# Mutating a nanobody against a Sel1 repeat protein

The target, a Sel1 repeat family protein from a marine metagenome (possibly one domain of it): MGFFKGLKNFTKSAMGDSSAMMEQGMWMLENNQIDAAMNNFSAACLKGEPEACKMWGIMLIDHGTGPIDTLGGLLKLKKAIALGSKQANIKYTEYLNHPSVIHLFSGKQIDTYRLAVMSNPYQSLDPLEQGLLDNLVTEIKEKNTLDE

The starting binder, a nanobody: QVQLVESGGGLVQTGGSLRLSCAASGRTSSIFRMGWFRQAPGKEREFVSSISVIGGFTFYANSVKGRFTISRDNAKNTVYLQMNSLKAEDTAVYYCAATDRIGADKRNPEGYQYWGQGTQVTVSS

The predicted pose of the binder on its target:
Amino acid sequence: MGFFKGLKNFTKSAMGDSSAMMEQGMWMLENNQIDAAMNNFSAACLKGEPEACKMWGIMLIDHGTGPIDTLGGLLKLKKAIALGSKQANIKYTEYLNHPSVIHLFSGKQIDTYRLAVMSNPYQSLDPLEQGLLDNLVTEIKEKNTLDE
Amino acid sequence: QVQLVESGGGLVQTGGSLRLSCAASGRTSSIFRMGWFRQAPGKEREFVSSISVIGGFTFYANSVKGRFTISRDNAKNTVYLQMNSLKAEDTAVYYCAATDRIGADKRNPEGYQYWGQGTQVTVSS
């Protein structure tokens, strides 16, 4: 990315252009600026960029610290799928079939994690995400029942 | 119960290259992250690189960034470390590590449950 293109994307991102936010987030990842990249992907996802929702979801799972971050990340992947990302569907399926992911949610604790995701003080879920979260929790419970 | 076996270590001149391999066997479907650590004599084991199995995110210690590349062959449950532009400071026993724990610290040895036996890398001038 050349100097003038980088400056142009930074300006567009600051003005709320979701495509520029996505490109800036990818540049920040390439330059090992993980927190800044996540901020760009989350902003672009909130504006409806499917690939940004995918990246945010993967980063929450891979860089997160526990089951609440993992559940939130799976939710962002489901949002990306609903917005049309085929790659998010591949990643979602891989994570959901991973034993360590499913075992995080064995037992009744998933309802507690669901509430924690719903009540995130730094981001509220839109109505699409609220419905997707309910579907995700149901899906996880069904997988744990079948595996048991 | 995951077993890790490293290979590819050896003696190499400064500026040279080596490729380390780590083959995982056993309950490999549970692995979430694999990584490389190294330990020089008299020093603590230090982080070199890691890769997440599904997300594919790579992470490097600053001392090796740009010179080392971690990669993974999903079909063979094998992780590689390509080491270029080797320096005397890279001399160490290199250990492969794996964890099935989501949220474990990827740069801390305590974040990994499974360890290989180590392979010696010696860089001579």

The site is mostly helical. The nanobody's CDR1 and CDR2 loops meet a largely nonpolar surface formed by target I58, M59, I61 and Y95, with D62, H63, K91, E94 and H98 offering polar partners. CDR3 reaches target H63, S100, V101 and L104. Residues are numbered sequentially along each chain, not by an antibody scheme.

All structures and binding effects here are computed, and none is measured. Each mutant is made from the reference, the best design so far, and compared with it. The starting nanobody is the first reference.

## I54->K

Binder I54, in CDR2, packs against target E94, Y95 and H98, and its backbone hydrogen-bonds to K91. What does lysine do here?

Predicted binding is much weaker, and the mutant has no reliable placement on the target. Although lysine could in principle pair with E94, it probably covers the rings of Y95 and H98 less well than isoleucine.

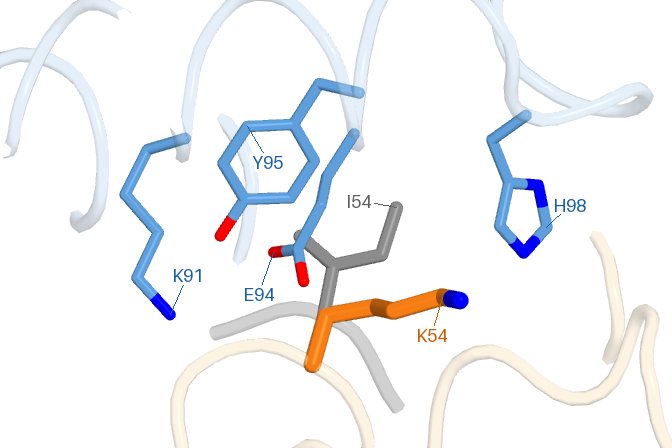
I54->K beside target K91, E94, Y95 and H98, with the old side chain gray, the new one orange and target residues blue. The close-ups each come from a single predicted structure, whose polar contacts are dashed; the description keeps to bonds found in a majority of the models.

## S29->Y + D100->Q

Binder S29, in CDR1, grazes target H98 and P99, while binder D100, in CDR3, makes a backbone hydrogen bond to target S100. How do two larger side chains fare?

The pair makes predicted binding far weaker and leaves the docking uncertain. Tyrosine may crowd the edge of the site, or glutamine may disturb CDR3, but their effects cannot be separated.

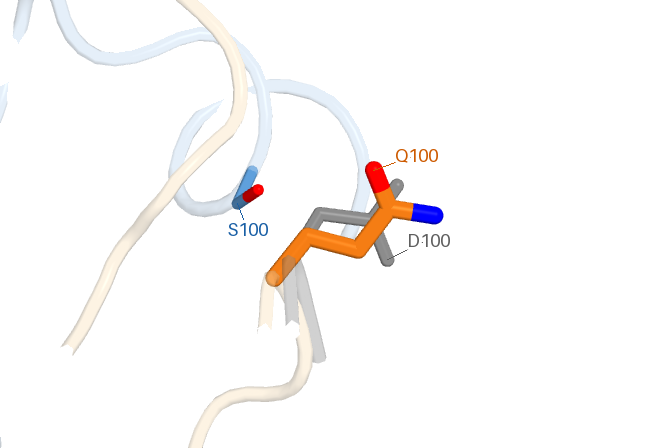
D100->Q with target S100.

## G55->R

Binder G55, in CDR2, lies in slight contact with target I58, D62 and Y95. What happens when it becomes arginine?

Predicted binding is much weaker, with no dependable model of the complex. Target D62 offers an opposite charge, but there may be no room for a side chain, or the loop may need a backbone shape that favors glycine.

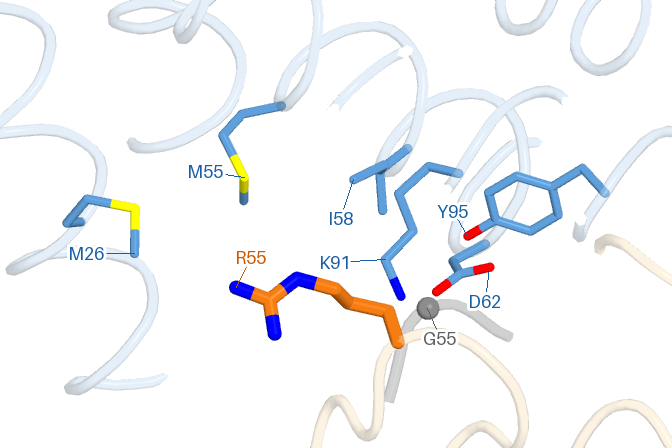
G55->R among target M26, M55, I58, D62, K91 and Y95.

## F32->K + D100->L

Binder F32, in CDR1, rests against target I61, Y95 and H98, and binder D100 has its backbone bond to target S100. What follows from adding a charge at one position and removing one at the other?

The result is far weaker predicted binding and no settled position on the target. Replacing an aromatic ring with a charge in nonpolar surroundings is a plausible cause, though F32->K is not tested alone.

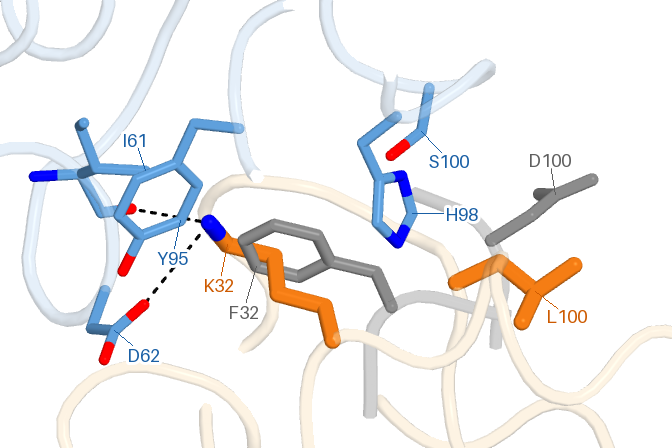
F32->K + D100->L with target I61, D62, Y95, H98 and S100.

## I31->T

Binder I31, in CDR1, hydrogen-bonds through its backbone to target H98. How does threonine, also branched but smaller and polar, compare?

Predicted binding is much weaker, and the mutant cannot be placed with confidence. The contacts do not explain this, since threonine has the same backbone. Isoleucine may help hold the loop in shape.

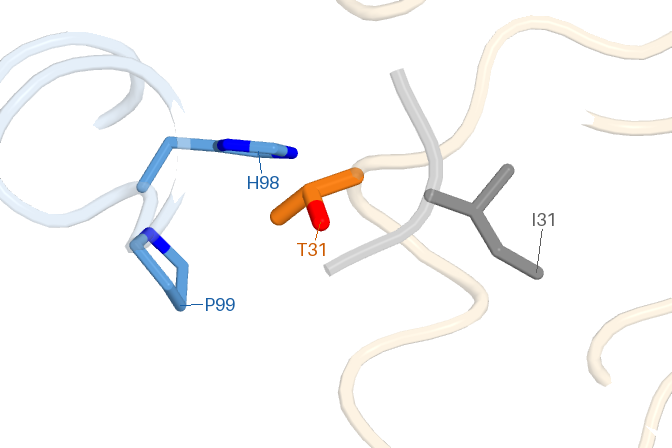
I31->T laid onto the reference's pose, near target H98 and P99.

## R33->Y + G55->I

Binder R33, in CDR1, hydrogen-bonds to the backbone of target D62, and binder G55 skims I58, D62 and Y95. What is the effect of making both more hydrophobic?

Again predicted binding is far weaker, with no trustworthy arrangement of the two proteins. Tyrosine may fail to replace arginine's bond, but filling position 55 could be enough to explain the loss.

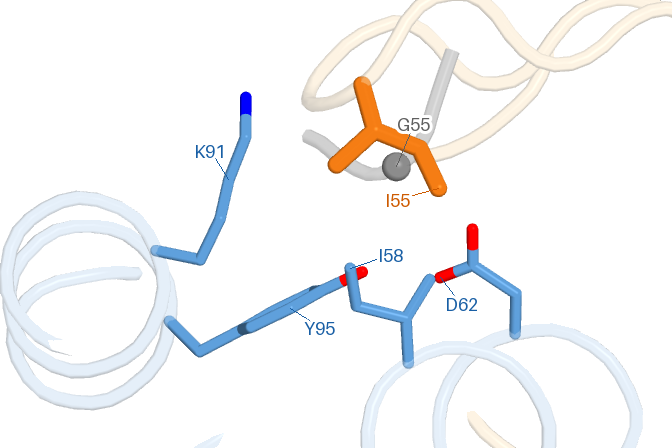
G55->I beside target I58, D62, K91 and Y95.

## G55->Q

Binder G55 makes only glancing contact with target I58, D62 and Y95. How does a flexible, uncharged side chain fare there?

Glutamine also gives much weaker predicted binding and an uncertain complex. Arginine's charge is therefore unlikely to be the whole problem, and space or backbone geometry is the better explanation.

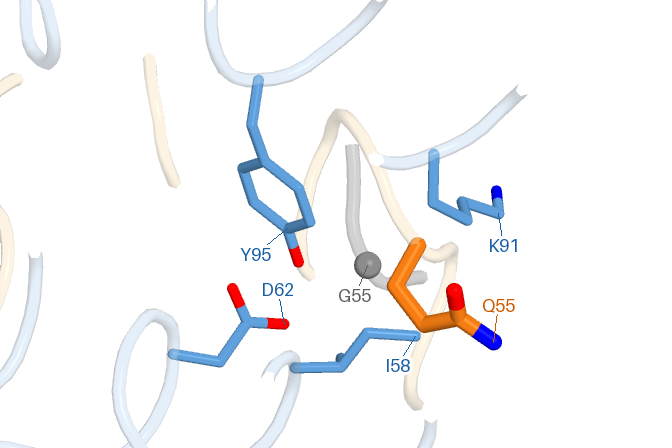
G55->Q beside target I58, D62, K91 and Y95.

## I54->S + G55->D

Binder I54 covers target E94, Y95 and H98, and its neighbor G55 lies near I58, D62 and Y95. What do two small polar residues do here?

Predicted binding is far weaker, and no clear docking emerges. Serine removes nonpolar surface, while aspartate replaces the glycine and brings a negative charge near target D62. Either could be responsible.

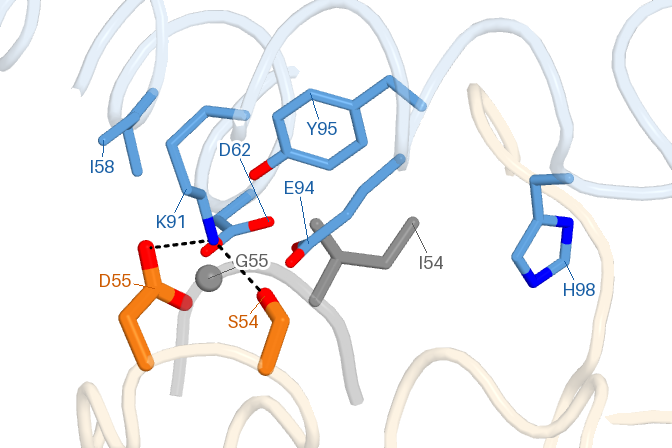
I54->S + G55->D with target I58, D62, K91, E94, Y95 and H98.

## D100->V

Binder D100 meets target S100 through a backbone hydrogen bond. What changes with a nonpolar valine?

Predicted binding is about the same, so the reference stays. Valine keeps the bond, and new backbone bonds link binder S30 to target H98 and binder G55 to target Y95, without a net benefit. The aspartate's charge seems dispensable, which casts suspicion on S29->Y and F32->K in the earlier pairs, although glutamine and leucine need not behave like valine.

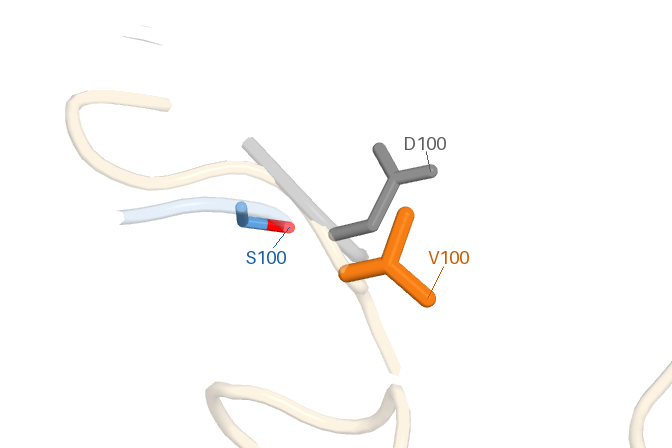
D100->V with target S100.

## I54->S + G56->D

Binder I54 lies against target E94, Y95 and H98, while binder G56, also in CDR2, just brushes D62. What happens with the aspartate one position further along?

This mutant has much weaker predicted binding and no reliable fit to the site. Repulsion from target D62 is possible, but so is lost packing at position 54.

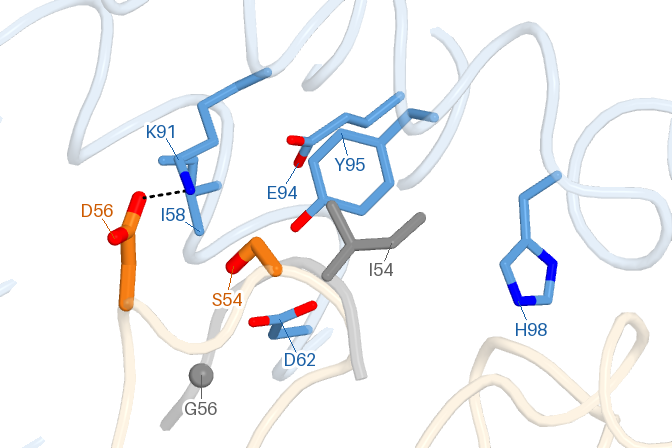
I54->S + G56->D with target I58, D62, K91, E94, Y95 and H98.

## I102->V

Binder I102, in CDR3, packs against target S100, V101 and L104. What does trimming one carbon do?

Predicted binding is stronger, and this mutant becomes the reference. Valine keeps all three partners, and binder F32 now also reaches target V101. The smaller side chain may let both loops settle more closely around this nonpolar patch.

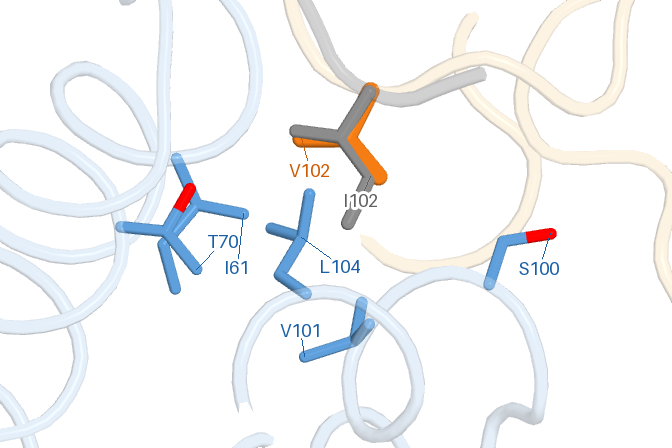
I102->V among target I61, T70, S100, V101 and L104.

## I54->S

In the reference, which now carries V102, binder I54 still packs against target E94, Y95 and H98 and bonds to K91 through its backbone. What does serine do by itself?

Predicted binding is far weaker, and the placement becomes unreliable. Serine could thus account for both earlier pairs containing it, leaving the effects of their aspartates unknown. Together with the lysine result, this suggests that position 54 needs nonpolar bulk.

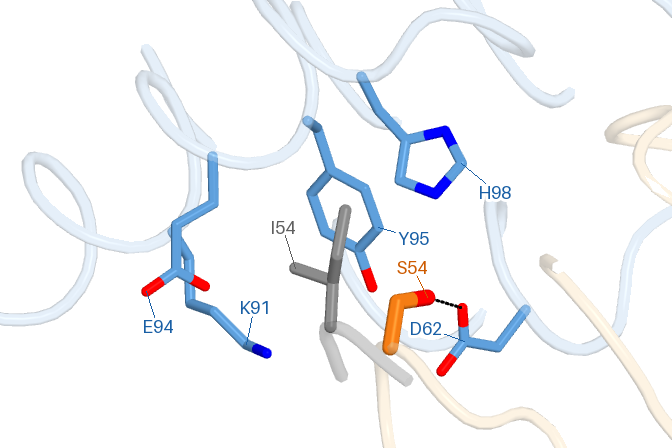
I54->S beside target D62, K91, E94, Y95 and H98.

## S30->L

Binder S30, in CDR1, has a backbone hydrogen bond to target S100. How does leucine compare?

Predicted binding is essentially unchanged, and serine is retained. Leucine packs against target P99, but the bond to S100 is gone, so the gain and loss may cancel.

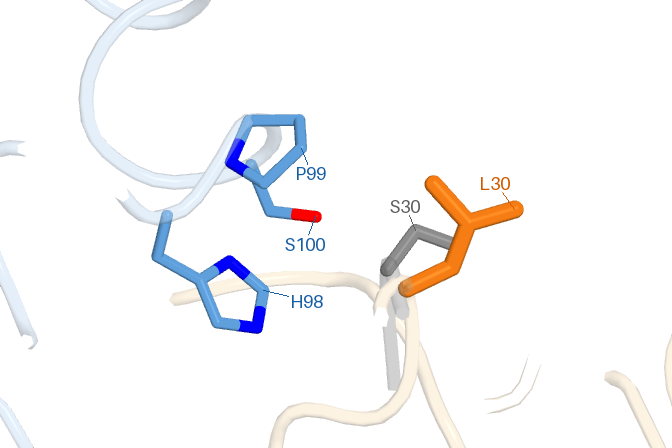
S30->L near target H98, P99 and S100.

## G103->H

Binder G103, in CDR3, lightly touches the target loop of G64, T65 and G66. What comes of placing a histidine there?

The mutant shows stronger predicted binding and becomes the reference, carrying V102 and H103. Histidine packs against target T65, G66, P67 and L104, and hydrogen-bonds to T70 and the backbone of G66. Elsewhere, binder F57 packs against target H63, and binder S30 shifts its backbone bond from target S100 to H98. Unlike G55, this glycine apparently borders open space, which a polar ring can fill while finding hydrogen-bond partners.

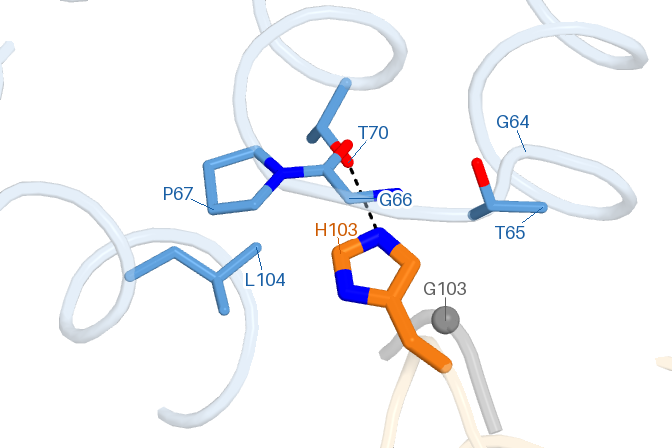
G103->H among target G64, T65, G66, P67, T70 and L104.

## D100->V

Binder D100 still bonds through its backbone to target S100. How does valine behave now that CDR3 carries V102 and H103?

There is again little change in predicted binding, and D100 stays. The bond persists, as expected for a backbone contact, and binder F57 gains a contact with target I34 that brings no clear advantage.

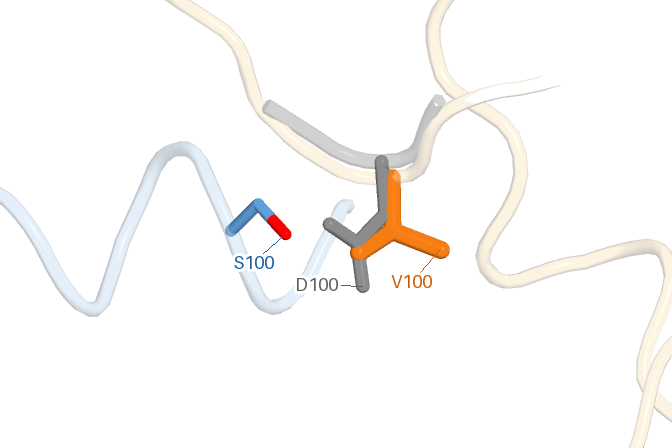
D100->V with target S100.

## F57->L + Q113->D

Binder F57, in CDR2, packs against target L29, M55, I58, M59 and H63. Binder Q113, in CDR3, has no steady contact with the target. How do leucine and aspartate fare together?

Predicted binding is stronger, and both mutations enter the reference. Leucine keeps target I58, M59 and H63, gives up L29 and M55, and adds D62, while binder K106 now packs against target H63. D113 makes no steady contact either. Leucine may fit the helix more snugly, but an indirect effect of aspartate is possible, so the gain belongs to the pair.

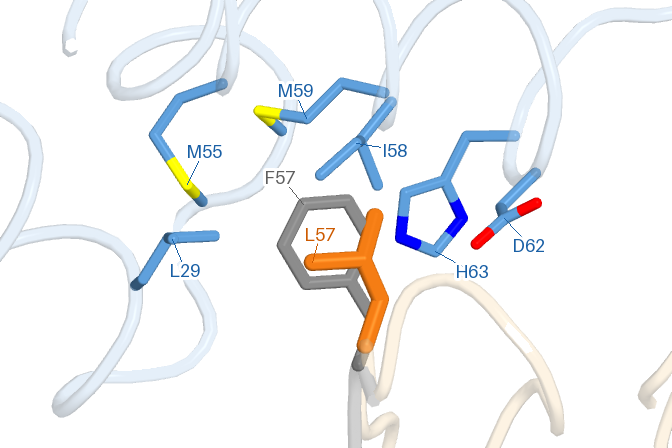
F57->L among target L29, M55, I58, M59, D62 and H63.

## What this target wants from a binder

The best design carries F57->L + I102->V + G103->H + Q113->D. Its predicted binding is much stronger than the starting nanobody's, and its interface is modelled with confidence.

Its sequence: QVQLVESGGGLVQTGGSLRLSCAASGRTSSIFRMGWFRQAPGKEREFVSSISVIGGLTFYANSVKGRFTISRDNAKNTVYLQMNSLKAEDTAVYYCAATDRVHADKRNPEGYDYWGQGTQVTVSS

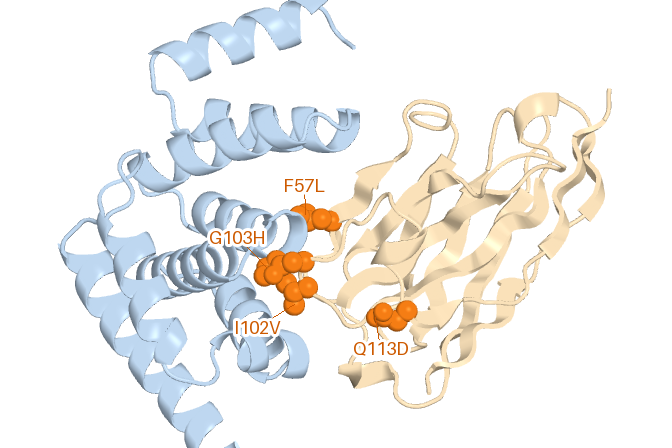
The final complex, with the target pale blue, the binder pale orange and the side chains that differ from the start as orange spheres.

The predictions favor nonpolar side chains over the target's helices. Binder F32 and I54 cover target Y95 and H98, L57 lies on I58 and M59, and the compact V102 meets V101 and L104. Beside target G66 and T70, they favor histidine at binder position 103, where it both packs and hydrogen-bonds.

Polar contacts complete the modelled interface. Binder R33 and S52 bond to target D62, and binder K106 to target H63. At the edge, binder F59, Y60 and K65 meet target N32, with F59 also touching I34. None of these binder residues is tested alone.

The predictions argue against polar or charged replacements for binder I54, against threonine in place of I31 and against adding a side chain at G55. With less certainty, they also discourage a charge at F32. Binder positions 30 and 100 accept leucine and valine, respectively, with no predicted gain. Light contact alone is a poor guide to where a side chain will fit: binder G55 and G103 both start that way, yet the predictions favor keeping the first and filling the second.